# A nanobody interface with a MerR-type helix-turn-helix protein

## The starting design

The starting design is a 123-residue nanobody set against an HTH MerR-type domain-containing protein from Rhodobacterales, possibly a single domain of it. Nothing here is measured: the structures are predicted, and every judgement of binding is inferred from them.

Target sequence: MSKHPPITAERFDQTFMATEKLWGLEAIAAACGVSVQTVRRWHRQGLAPITKPDGKRFFAFRSEIINWLKGN

Starting design: QVQLVESGGGLVQAGGSLRLSCAASGSISNVFWMGWYRQAPGKERELVAAIIRSGGTDYADSVKGRFTISRDNAKNTVYLQMNSLKPEDTAVYYCNFRRVLRSPSDTGNNDYWGKGTPVTVSS

Co-folded model of the target and the binder:
Amino acid sequence: MSKHPPITAERFDQTFMATEKLWGLEAIAAACGVSVQTVRRWHRQGLAPITKPDGKRFFAFRSEIINWLKGN
Amino acid sequence: QVQLVESGGGLVQAGGSLRLSCAASGSISNVFWMGWYRQAPGKERELVAAIIRSGGTDYADSVKGRFTISRDNAKNTVYLQMNSLKPEDTAVYYCNFRRVLRSPSDTGNNDYWGKGTPVTVSS
């Protein structure tokens, strides 16, 4: 069983309304519903619209991720 | 093989304007990121502005309100309009395109850089 408190409708709405700009592996992973390891693999393989614009932090636009997940 | 070609750099007085262009020498599919970076002597390369194919943009704080990135969807061409230029904007400006590979069997390059176009802003 998870030790985290259950997500309320208000907390879910705040999470779902995350900003268009996703900085960091955790933000990208949460937006995609996958692990941070999966996001690293996607970036390494070049299969997802993910970049490191400062050479350090992973970055994606939420709209590009959604388009990619839809097969566009 | 495919290269990005920057143009529009040069010498300009402080307060002036320049428009940079960057175009691919051939076809690049699935470009999701088009960015401008700059590097001044003795400094690390830094992101200036980026635009995605849906039109979303990002800017460095130092250029917000003065620089505008835009693109031409038909040609995979990106532009940087630089207004109210300051001596601190002096650098070599590079464009960068990134694409998504279509499948694991796509072994092509997914990260493209131009050779750079120098910009000098004199007082």
């Amino acid at each position: 069983m998870s030790k985290h408190p259950p997500i309320t409708a208000e907390r879910f709405d705040q999470t779902f309304m995350a900003t268009e700009k996703l900085w960091g592996l955790e933000a990208i992973a949460a937006a995609c519903g996958v692990s941070v390891q999966t996001v690293r693999r996607w970036h390494r393989q070049g299969l997802a619209p993910i970049t490191k614009p400062d050479g350090k932090r992973f970055f994606a636009f939420r709209s590009e991720i959604i388009n990619w997940l839809k097969g566009n | 093989q495919v290269q990005l070609v920057e143009s529009g750099g040069g010498l300009v007085q402080a307060g002036g304007s320049l428009r940079l262009s960057c175009a691919a020498s051939g076809s690049i599919s699935n470009v999701f990121w088009m960015g401008w970076y700059r590097q001044a002597p003795g400094k690390e390369r830094e992101l200036v502005a980026a635009i995605i194919r849906s039109g979303g943009t990002d800017y460095a704080d130092s250029v917000k309100g003065r620089f505008t990135i835009s693109r031409d969807n038909a040609k995979n061409t990106v532009y940087l309009q630089m207004n109210s230029l300051k001596p601190e904007d002096t650098a070599v400006y590079y464009c960068n395109f990134r694409r998504v590979l279509r499948s694991p069997s796509d072994t092509g390059n997914n990260d493209y850089w131009g050779k750079g176009t120098p910009v000098t802003v004199s007082s």

Residues are numbered sequentially along each chain, without an antibody numbering scheme. In the nanobody's CDR1, Phe32 rests on the target's Pro49 and Ile50, while Trp33 covers its Thr51, Pro53, Phe59 and Phe61. Framework Tyr37 hydrogen-bonds to the backbone of target Pro53. CDR2 forms two salt bridges, from Arg53 to target Glu64 and from Asp58 to target Lys21. In CDR3, Arg98 hydrogen-bonds to target Thr51, while Val100, Leu101 and Pro104 lie along the target's loop from Gly46 to Pro49.

All substitutions are in the nanobody. Each mutant is made from, and compared with, the best design so far, called the working design.

## The CDR2 and CDR3 contacts

The first mutant combines Arg53Tyr and Thr57Ile in CDR2 with Asn110Asp in CDR3, and the model finds it less likely to bind. Tyrosine cannot reproduce the salt bridge to target Glu64. Thr57 holds target Lys21 through its backbone, and Asn110 only grazes target Gly46. The mutant has no reliable pose, so the responsible substitution is unclear.

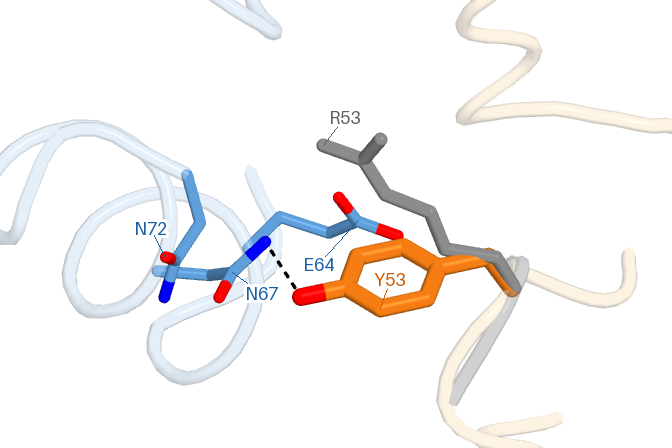
Arg53Tyr near target Glu64, Asn67 and Asn72, with the old side chain in gray, the new one in orange and target residues in blue. Throughout, dashed lines are the polar contacts of just the one model drawn; the text follows the consensus of the predictions, so the two can differ.

Val100Ala, Leu101Arg and Pro104Leu, all in CDR3, together come out ahead in the prediction. Ala100 keeps the contacts with target Ala48 and Pro49 but gives up Leu47. Arg101 retains the backbone pairing with target Gly46, adds a hydrogen bond to the Gln45 backbone and lies against Leu47, while Leu104 covers target Gln45 as well as Leu47. Nanobody Arg102 also gains bonds to the backbone of target Gly71 and Asn72, and nanobody Asn110 to that of Gly46. Exposed backbone carbonyls are natural partners for arginine, which may explain the gain. All three substitutions enter the working design.

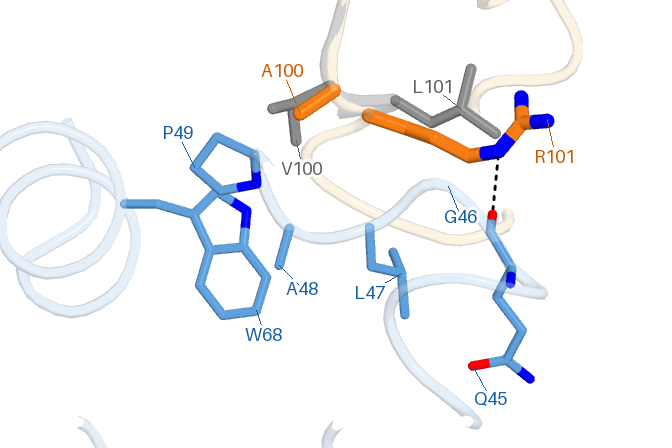
Val100Ala and Leu101Arg beside target Gln45 to Pro49 and Trp68.

## Phe32 and the CDR3 arginines

With Phe32Leu alone, predicted affinity is much lower. The phenylalanine lies across target Pro49, Ile50 and Thr51, whereas the leucine mutant cannot be placed with confidence. Hydrophobicity by itself seems insufficient here, perhaps because a branched side chain cannot match the flat face of a ring.

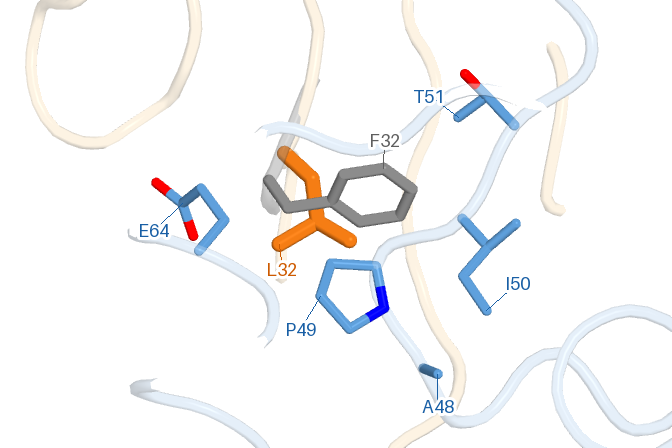
Phe32Leu with target Ala48 to Thr51 and Glu64.

Arg98Gln, Arg101Thr and Leu104Phe are jointly expected to hurt. Gln98 still hydrogen-bonds to target Thr51, and Phe104 touches the same residues as the leucine. Thr101 keeps the pairing with target Gly46 and has a backbone hydrogen bond with Trp68, but loses the Gln45 bond and the Leu47 contact. Nanobody Asn110 releases Gly46, although Arg102 gains contact with target Trp68. The shorter reach at 101 is a plausible cause, but is not isolated.

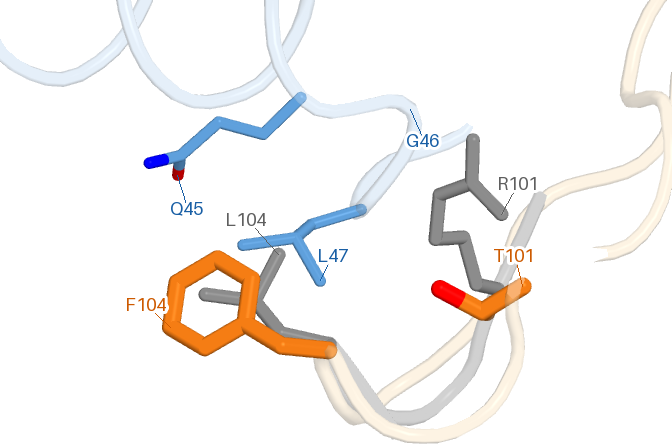
Arg101Thr and Leu104Phe against target Gln45, Gly46 and Leu47.

The single substitution Arg101Phe falls behind in the prediction, and the model settles on no clear pose. A phenyl ring offers packing surface but no hydrogen-bond donor, so the result suggests that arginine's bond to the backbone of target Gln45 matters.

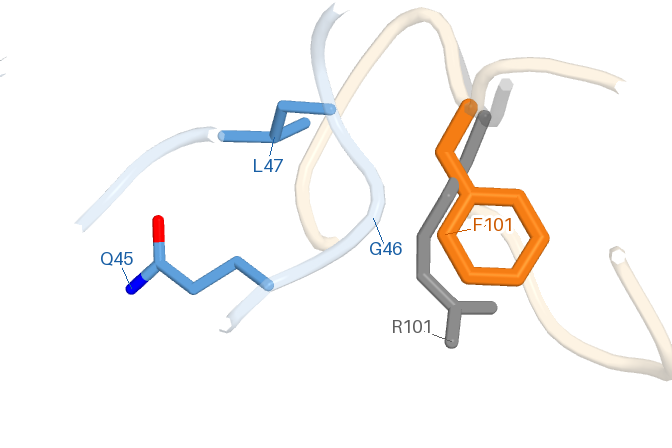
Arg101Phe beside target Gln45, Gly46 and Leu47.

Arg99Val is also less likely to bind, by the model, and its placement is uncertain. Arg99 hardly reaches target Gly46, so direct contacts do not explain the loss. An effect on the shape of CDR3 is possible.

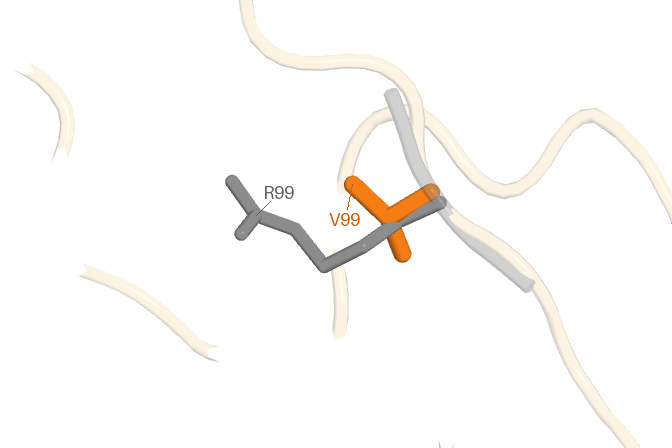
Arg99Val, with no target residue close enough to be drawn.

## CDR2 and the aromatic centre

Arg53Ser with Gly56Ser raises predicted affinity. Ser53 trades the salt bridge with target Glu64 for a hydrogen bond and keeps the backbone bond to that residue. Where Gly56 only brushes target Phe61, Ser56 rests against it and hydrogen-bonds to target Glu20. Short hydroxyl side chains appear to suit these two carboxylates, and the salt bridge is evidently dispensable in this pairing. Both serines are carried forward.

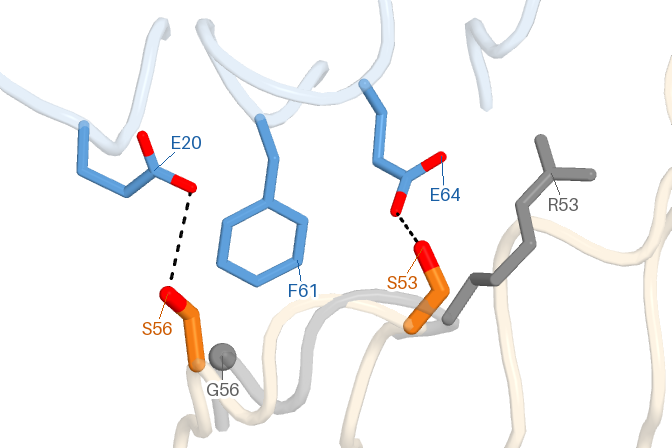
Arg53Ser and Gly56Ser with target Glu20, Phe61 and Glu64.

The mutant carrying Phe32Lys and Asp58Arg comes out far behind in the prediction, without a dependable pose. Lysine puts a charge in place of the ring that covers target Pro49 to Thr51 and now also touches Glu64. Arginine at 58 replaces the acidic partner of target Lys21 with a like charge. Either could account for the loss.

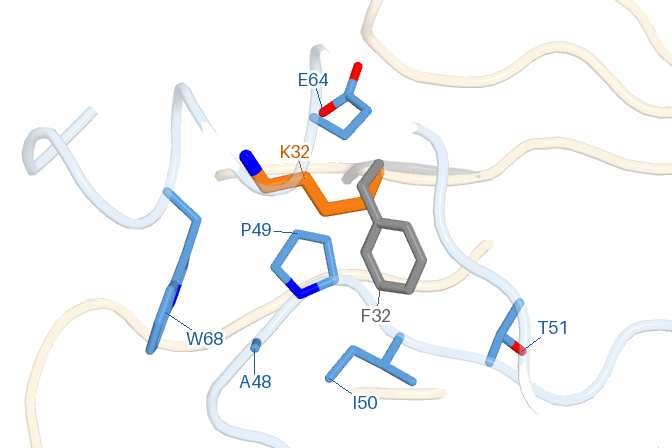
Phe32Lys, overlaid on the earlier design's pose, near target Ala48 to Thr51, Glu64 and Trp68.

Phe32Trp is expected to hurt considerably. The indole touches the same target residues as the phenyl ring, namely Pro49, Ile50, Thr51 and Glu64, so the contacts do not explain the result. Together with the leucine mutant, it suggests a site sensitive to both size and shape.

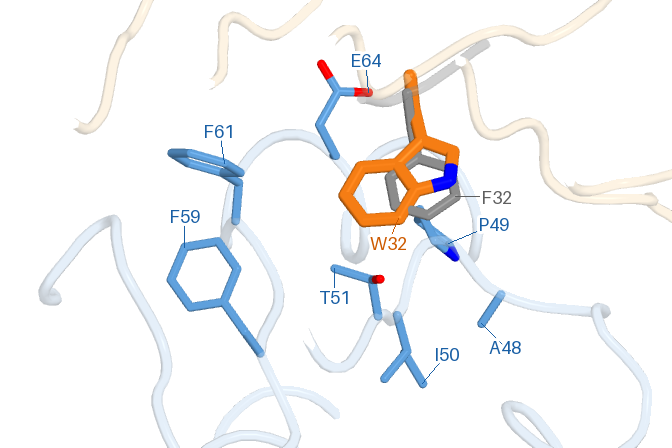
Phe32Trp among target Ala48 to Thr51, Phe59, Phe61 and Glu64.

When Phe32Leu is paired with Arg98Asn, the nanobody is much less likely to bind, by the model, and no convincing complex emerges. Both original side chains meet target Thr51, and asparagine may be too short to keep arginine's hydrogen bond. Because Phe32Leu already gives a large predicted loss alone, little can be concluded about position 98.

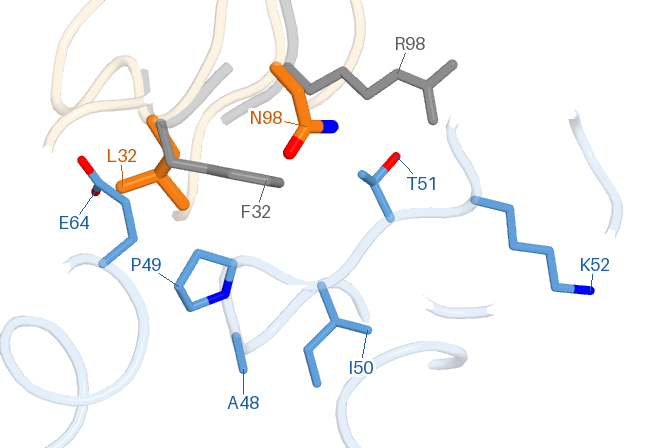
Phe32Leu and Arg98Asn, overlaid on the earlier design's pose, with target Ala48 to Lys52 and Glu64.

## The Gln45 to Pro49 segment and its neighbours

Arg101Leu, which restores the starting residue, lowers predicted affinity sharply. In the working design, Arg101 hydrogen-bonds to target Gln45, Gly46 and Trp68 and packs against Leu47, while the mutant's position is unresolved. Leucine, like phenylalanine, has no side-chain donor for the Gln45 backbone. This single reversal shows that the prediction now depends heavily on arginine at 101.

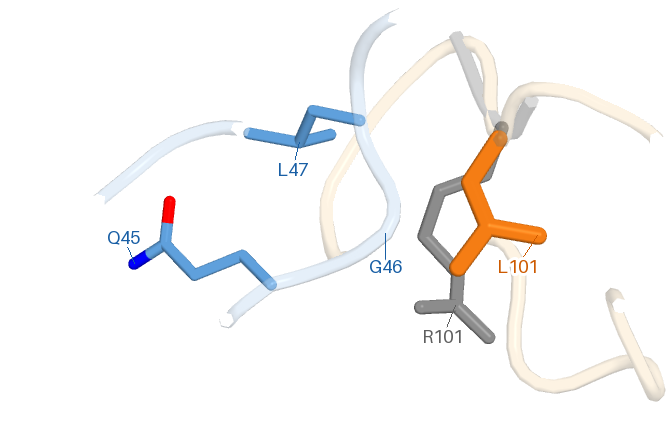
Arg101Leu next to target Gln45, Gly46 and Leu47.

Trp33Phe combined with Arg101Leu likewise trails far behind in the prediction and yields no trustworthy pose. A smaller ring would probably cover less of target Thr51, Pro53, Phe59 and Phe61. However, Arg101Leu is enough to cause a large loss, so the cost of changing Trp33 remains unknown.

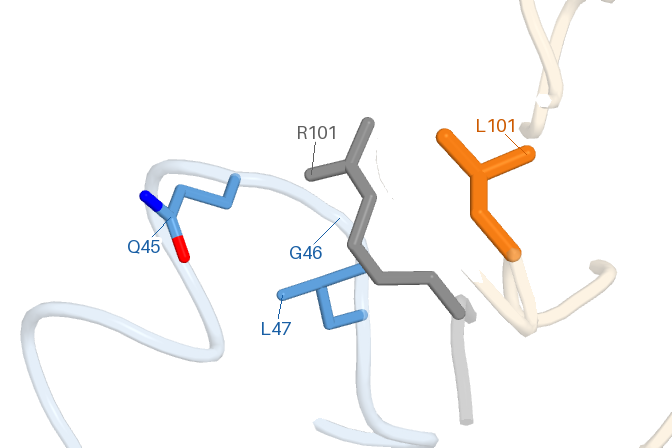
The Arg101Leu site of the double mutant, with target Gln45, Gly46 and Leu47.

For Ser56Arg, Asp58Glu and Leu104Asp together, predicted affinity is lower. Arg56 replaces the hydrogen bond to target Glu20 with a salt bridge, and Glu58 preserves the bridge to target Lys21. Asp104, however, makes no stable contact where leucine covers target Gln45 and Leu47, and nanobody Tyr37 loses its bond to the Pro53 backbone. The added charge pair apparently fails to offset these losses.

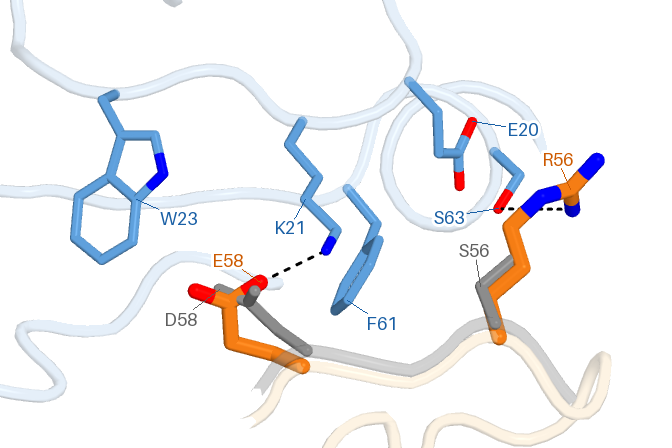
Asp58Glu and Ser56Arg with target Glu20, Lys21, Trp23, Phe61 and Ser63.

Ala100Leu with Ser103Leu is expected to do substantial harm. Leu100 meets target Ala48 and Pro49 just as alanine does, and position 103 still only skims target Leu47. Nearby, three nanobody arginines each lose a target contact: Arg98 its hydrogen bond to Thr51, Arg101 its packing on Leu47, and Arg102 its packing on Gly71. The extra bulk, perhaps at 100, may shift CDR3 out of place.

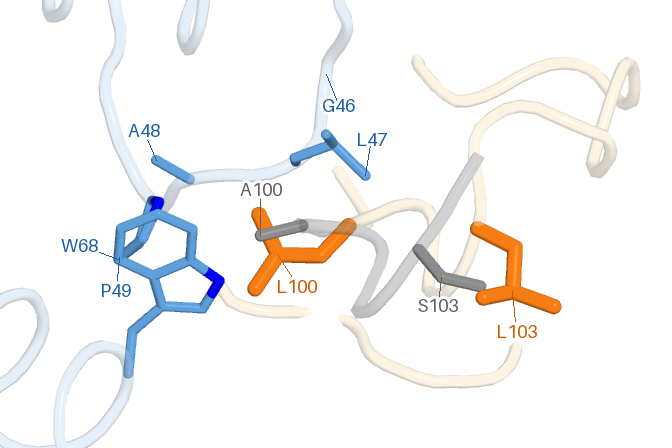
Ala100Leu and Ser103Leu near target Gly46 to Pro49 and Trp68.

Ala100Val and Arg101Leu return two starting residues at once, and the model rates binding as far less likely. It cannot confidently dock the mutant, which lacks arginine's reach to target Gln45. The result resembles Arg101Leu alone, so valine gives no evident rescue, and its own effect beside target Ala48 and Pro49 cannot be separated.

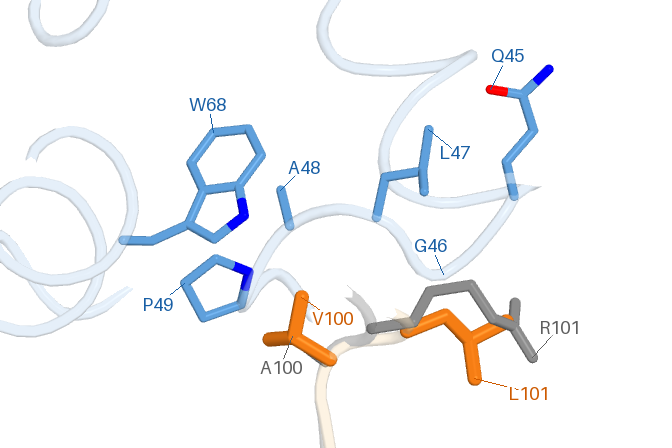
Ala100Val and Arg101Leu along target Gln45 to Pro49, with Trp68.

## The glutamate face and the CDR3 contacts

Ile52Ser, a single substitution in CDR2, comes out far ahead in the prediction. Serine keeps isoleucine's contacts with target Phe61 and Glu64 and adds a hydrogen bond to Glu64. Nanobody Ser54 gains bonds to target Ser63 and Glu64, and Ser56 packs against target Glu20. Some packing is lost, by Arg98 on target Thr51 and by Ala100 on target Pro49. A hydroxyl probably serves the carboxylate better than a hydrocarbon does, and its small size may let CDR2 settle closer. Ser52 joins the working design.

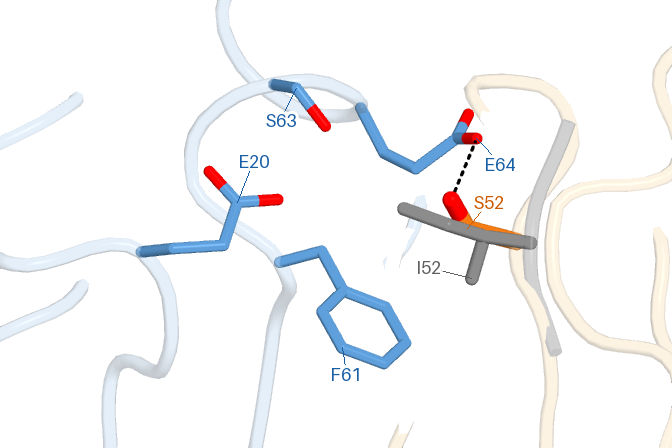
Ile52Ser with target Glu20, Phe61, Ser63 and Glu64.

Ser53Leu, Ser56Thr and Ser103Arg together reduce predicted affinity. Leu53 keeps only the backbone bond to target Glu64, and Thr56 touches target Glu20 and Phe61 without the hydrogen bond. Arg103 remains peripheral. Nanobody Ser54 swaps its bond to target Ser63 for one to Glu64, Phe32 leaves Glu64, and Arg98 regains packing on target Thr51. The loss of serine bonds to both glutamates is a likely explanation.

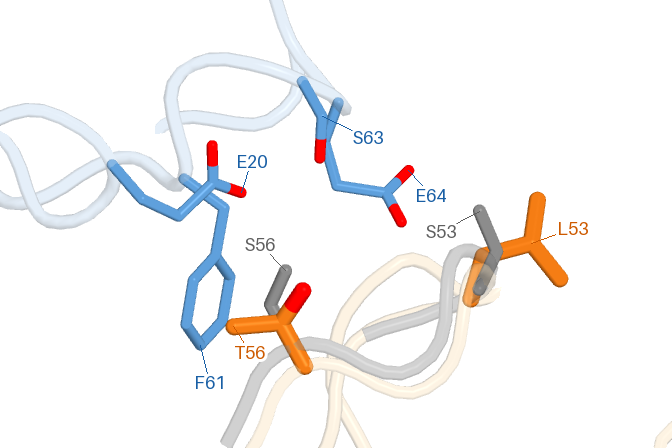
Ser56Thr and Ser53Leu facing target Glu20, Phe61, Ser63 and Glu64.

Arg101Tyr with Arg102Ile leaves the nanobody much less likely to bind, by the model. Tyr101 keeps the pairing with target Gly46 and rests on Gln45, but no longer hydrogen-bonds to it or touches Leu47. Arg102 packs on target Trp68 and Gly71 and bonds to the backbone of Trp68 and Asn72, all of which isoleucine gives up. Nanobody Asn110 also loses Gly46. CDR3 thus seems to forfeit much of its hold on the target's backbone.

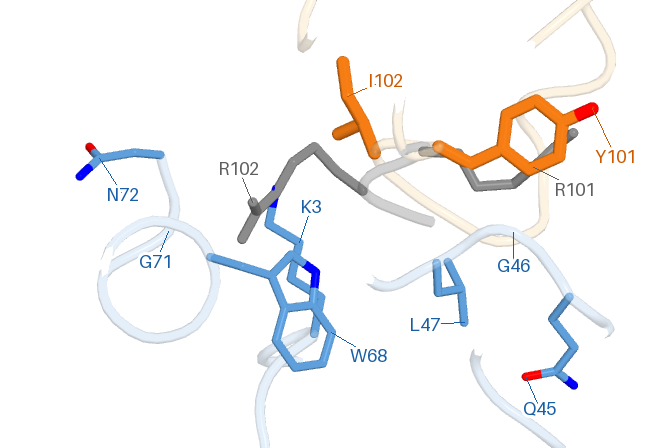
Arg101Tyr and Arg102Ile with target Gln45 to Leu47, Trp68, Gly71 and Asn72.

Ser56Asp, Arg98Glu and Ser103Ala are collectively expected to hurt a great deal, and no pose is well supported. Asp56 would face the like charge of target Glu20. Glu98 could not donate the hydrogen bonds that arginine makes to target Thr51 and the Lys52 backbone. Ser103 has almost no contact to lose, so the two new acids are the likelier causes.

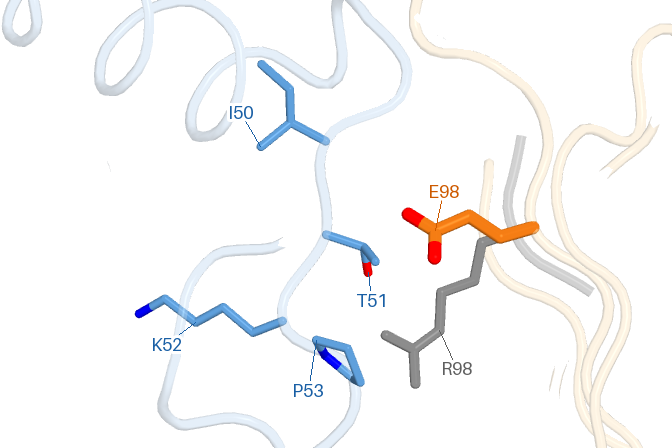
Arg98Glu, overlaid on the earlier design's pose, beside target Ile50 to Pro53.

## The assembled interface

The best design overall carries Ile52Ser, Arg53Ser, Gly56Ser, Val100Ala, Leu101Arg and Pro104Leu. Its interface is confidently modelled, and its predicted affinity is far higher than that of the starting design.

Final design: QVQLVESGGGLVQAGGSLRLSCAASGSISNVFWMGWYRQAPGKERELVAAISSSGSTDYADSVKGRFTISRDNAKNTVYLQMNSLKPEDTAVYYCNFRRARRSLSDTGNNDYWGKGTPVTVSS

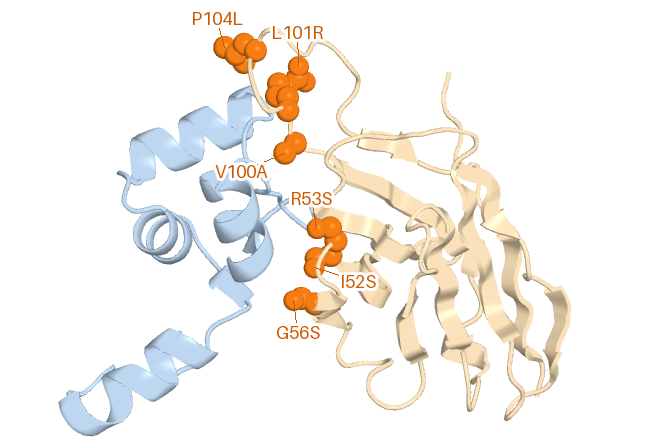
The whole final complex, with the target in pale blue, the nanobody in pale orange and the side chains that differ from the start as orange spheres.

## What the target wants from a binder

At the centre, the predictions favor phenylalanine at nanobody position 32, over target Pro49 to Thr51, and disfavor both leucine and tryptophan there. Trp33 and Tyr37 complete this patch, although neither is tested alone.

Against target Glu20 and Glu64, they favor small hydrogen-bond donors: serine at nanobody positions 52, 53 and 56, with the clearest evidence at 52. An acidic residue at 58 pairs with target Lys21. Mutants that enlarge the serines or put an acid opposite Glu20 fall behind, though always in combination with other changes.

In CDR3, the predictions favor long donors that reach the target's backbone, above all Arg101 at target Gln45, where leucine and phenylalanine should be avoided. Combined substitutions also support Arg102 at the target's C-terminus, Arg98 at its Thr51, a small residue at 100 and leucine at 104 over its Leu47. Arg99 is best retained despite its slight contact. Overall, the modelled target prefers a closely fitted aromatic centre, with short hydroxyls on one side and arginines on the other.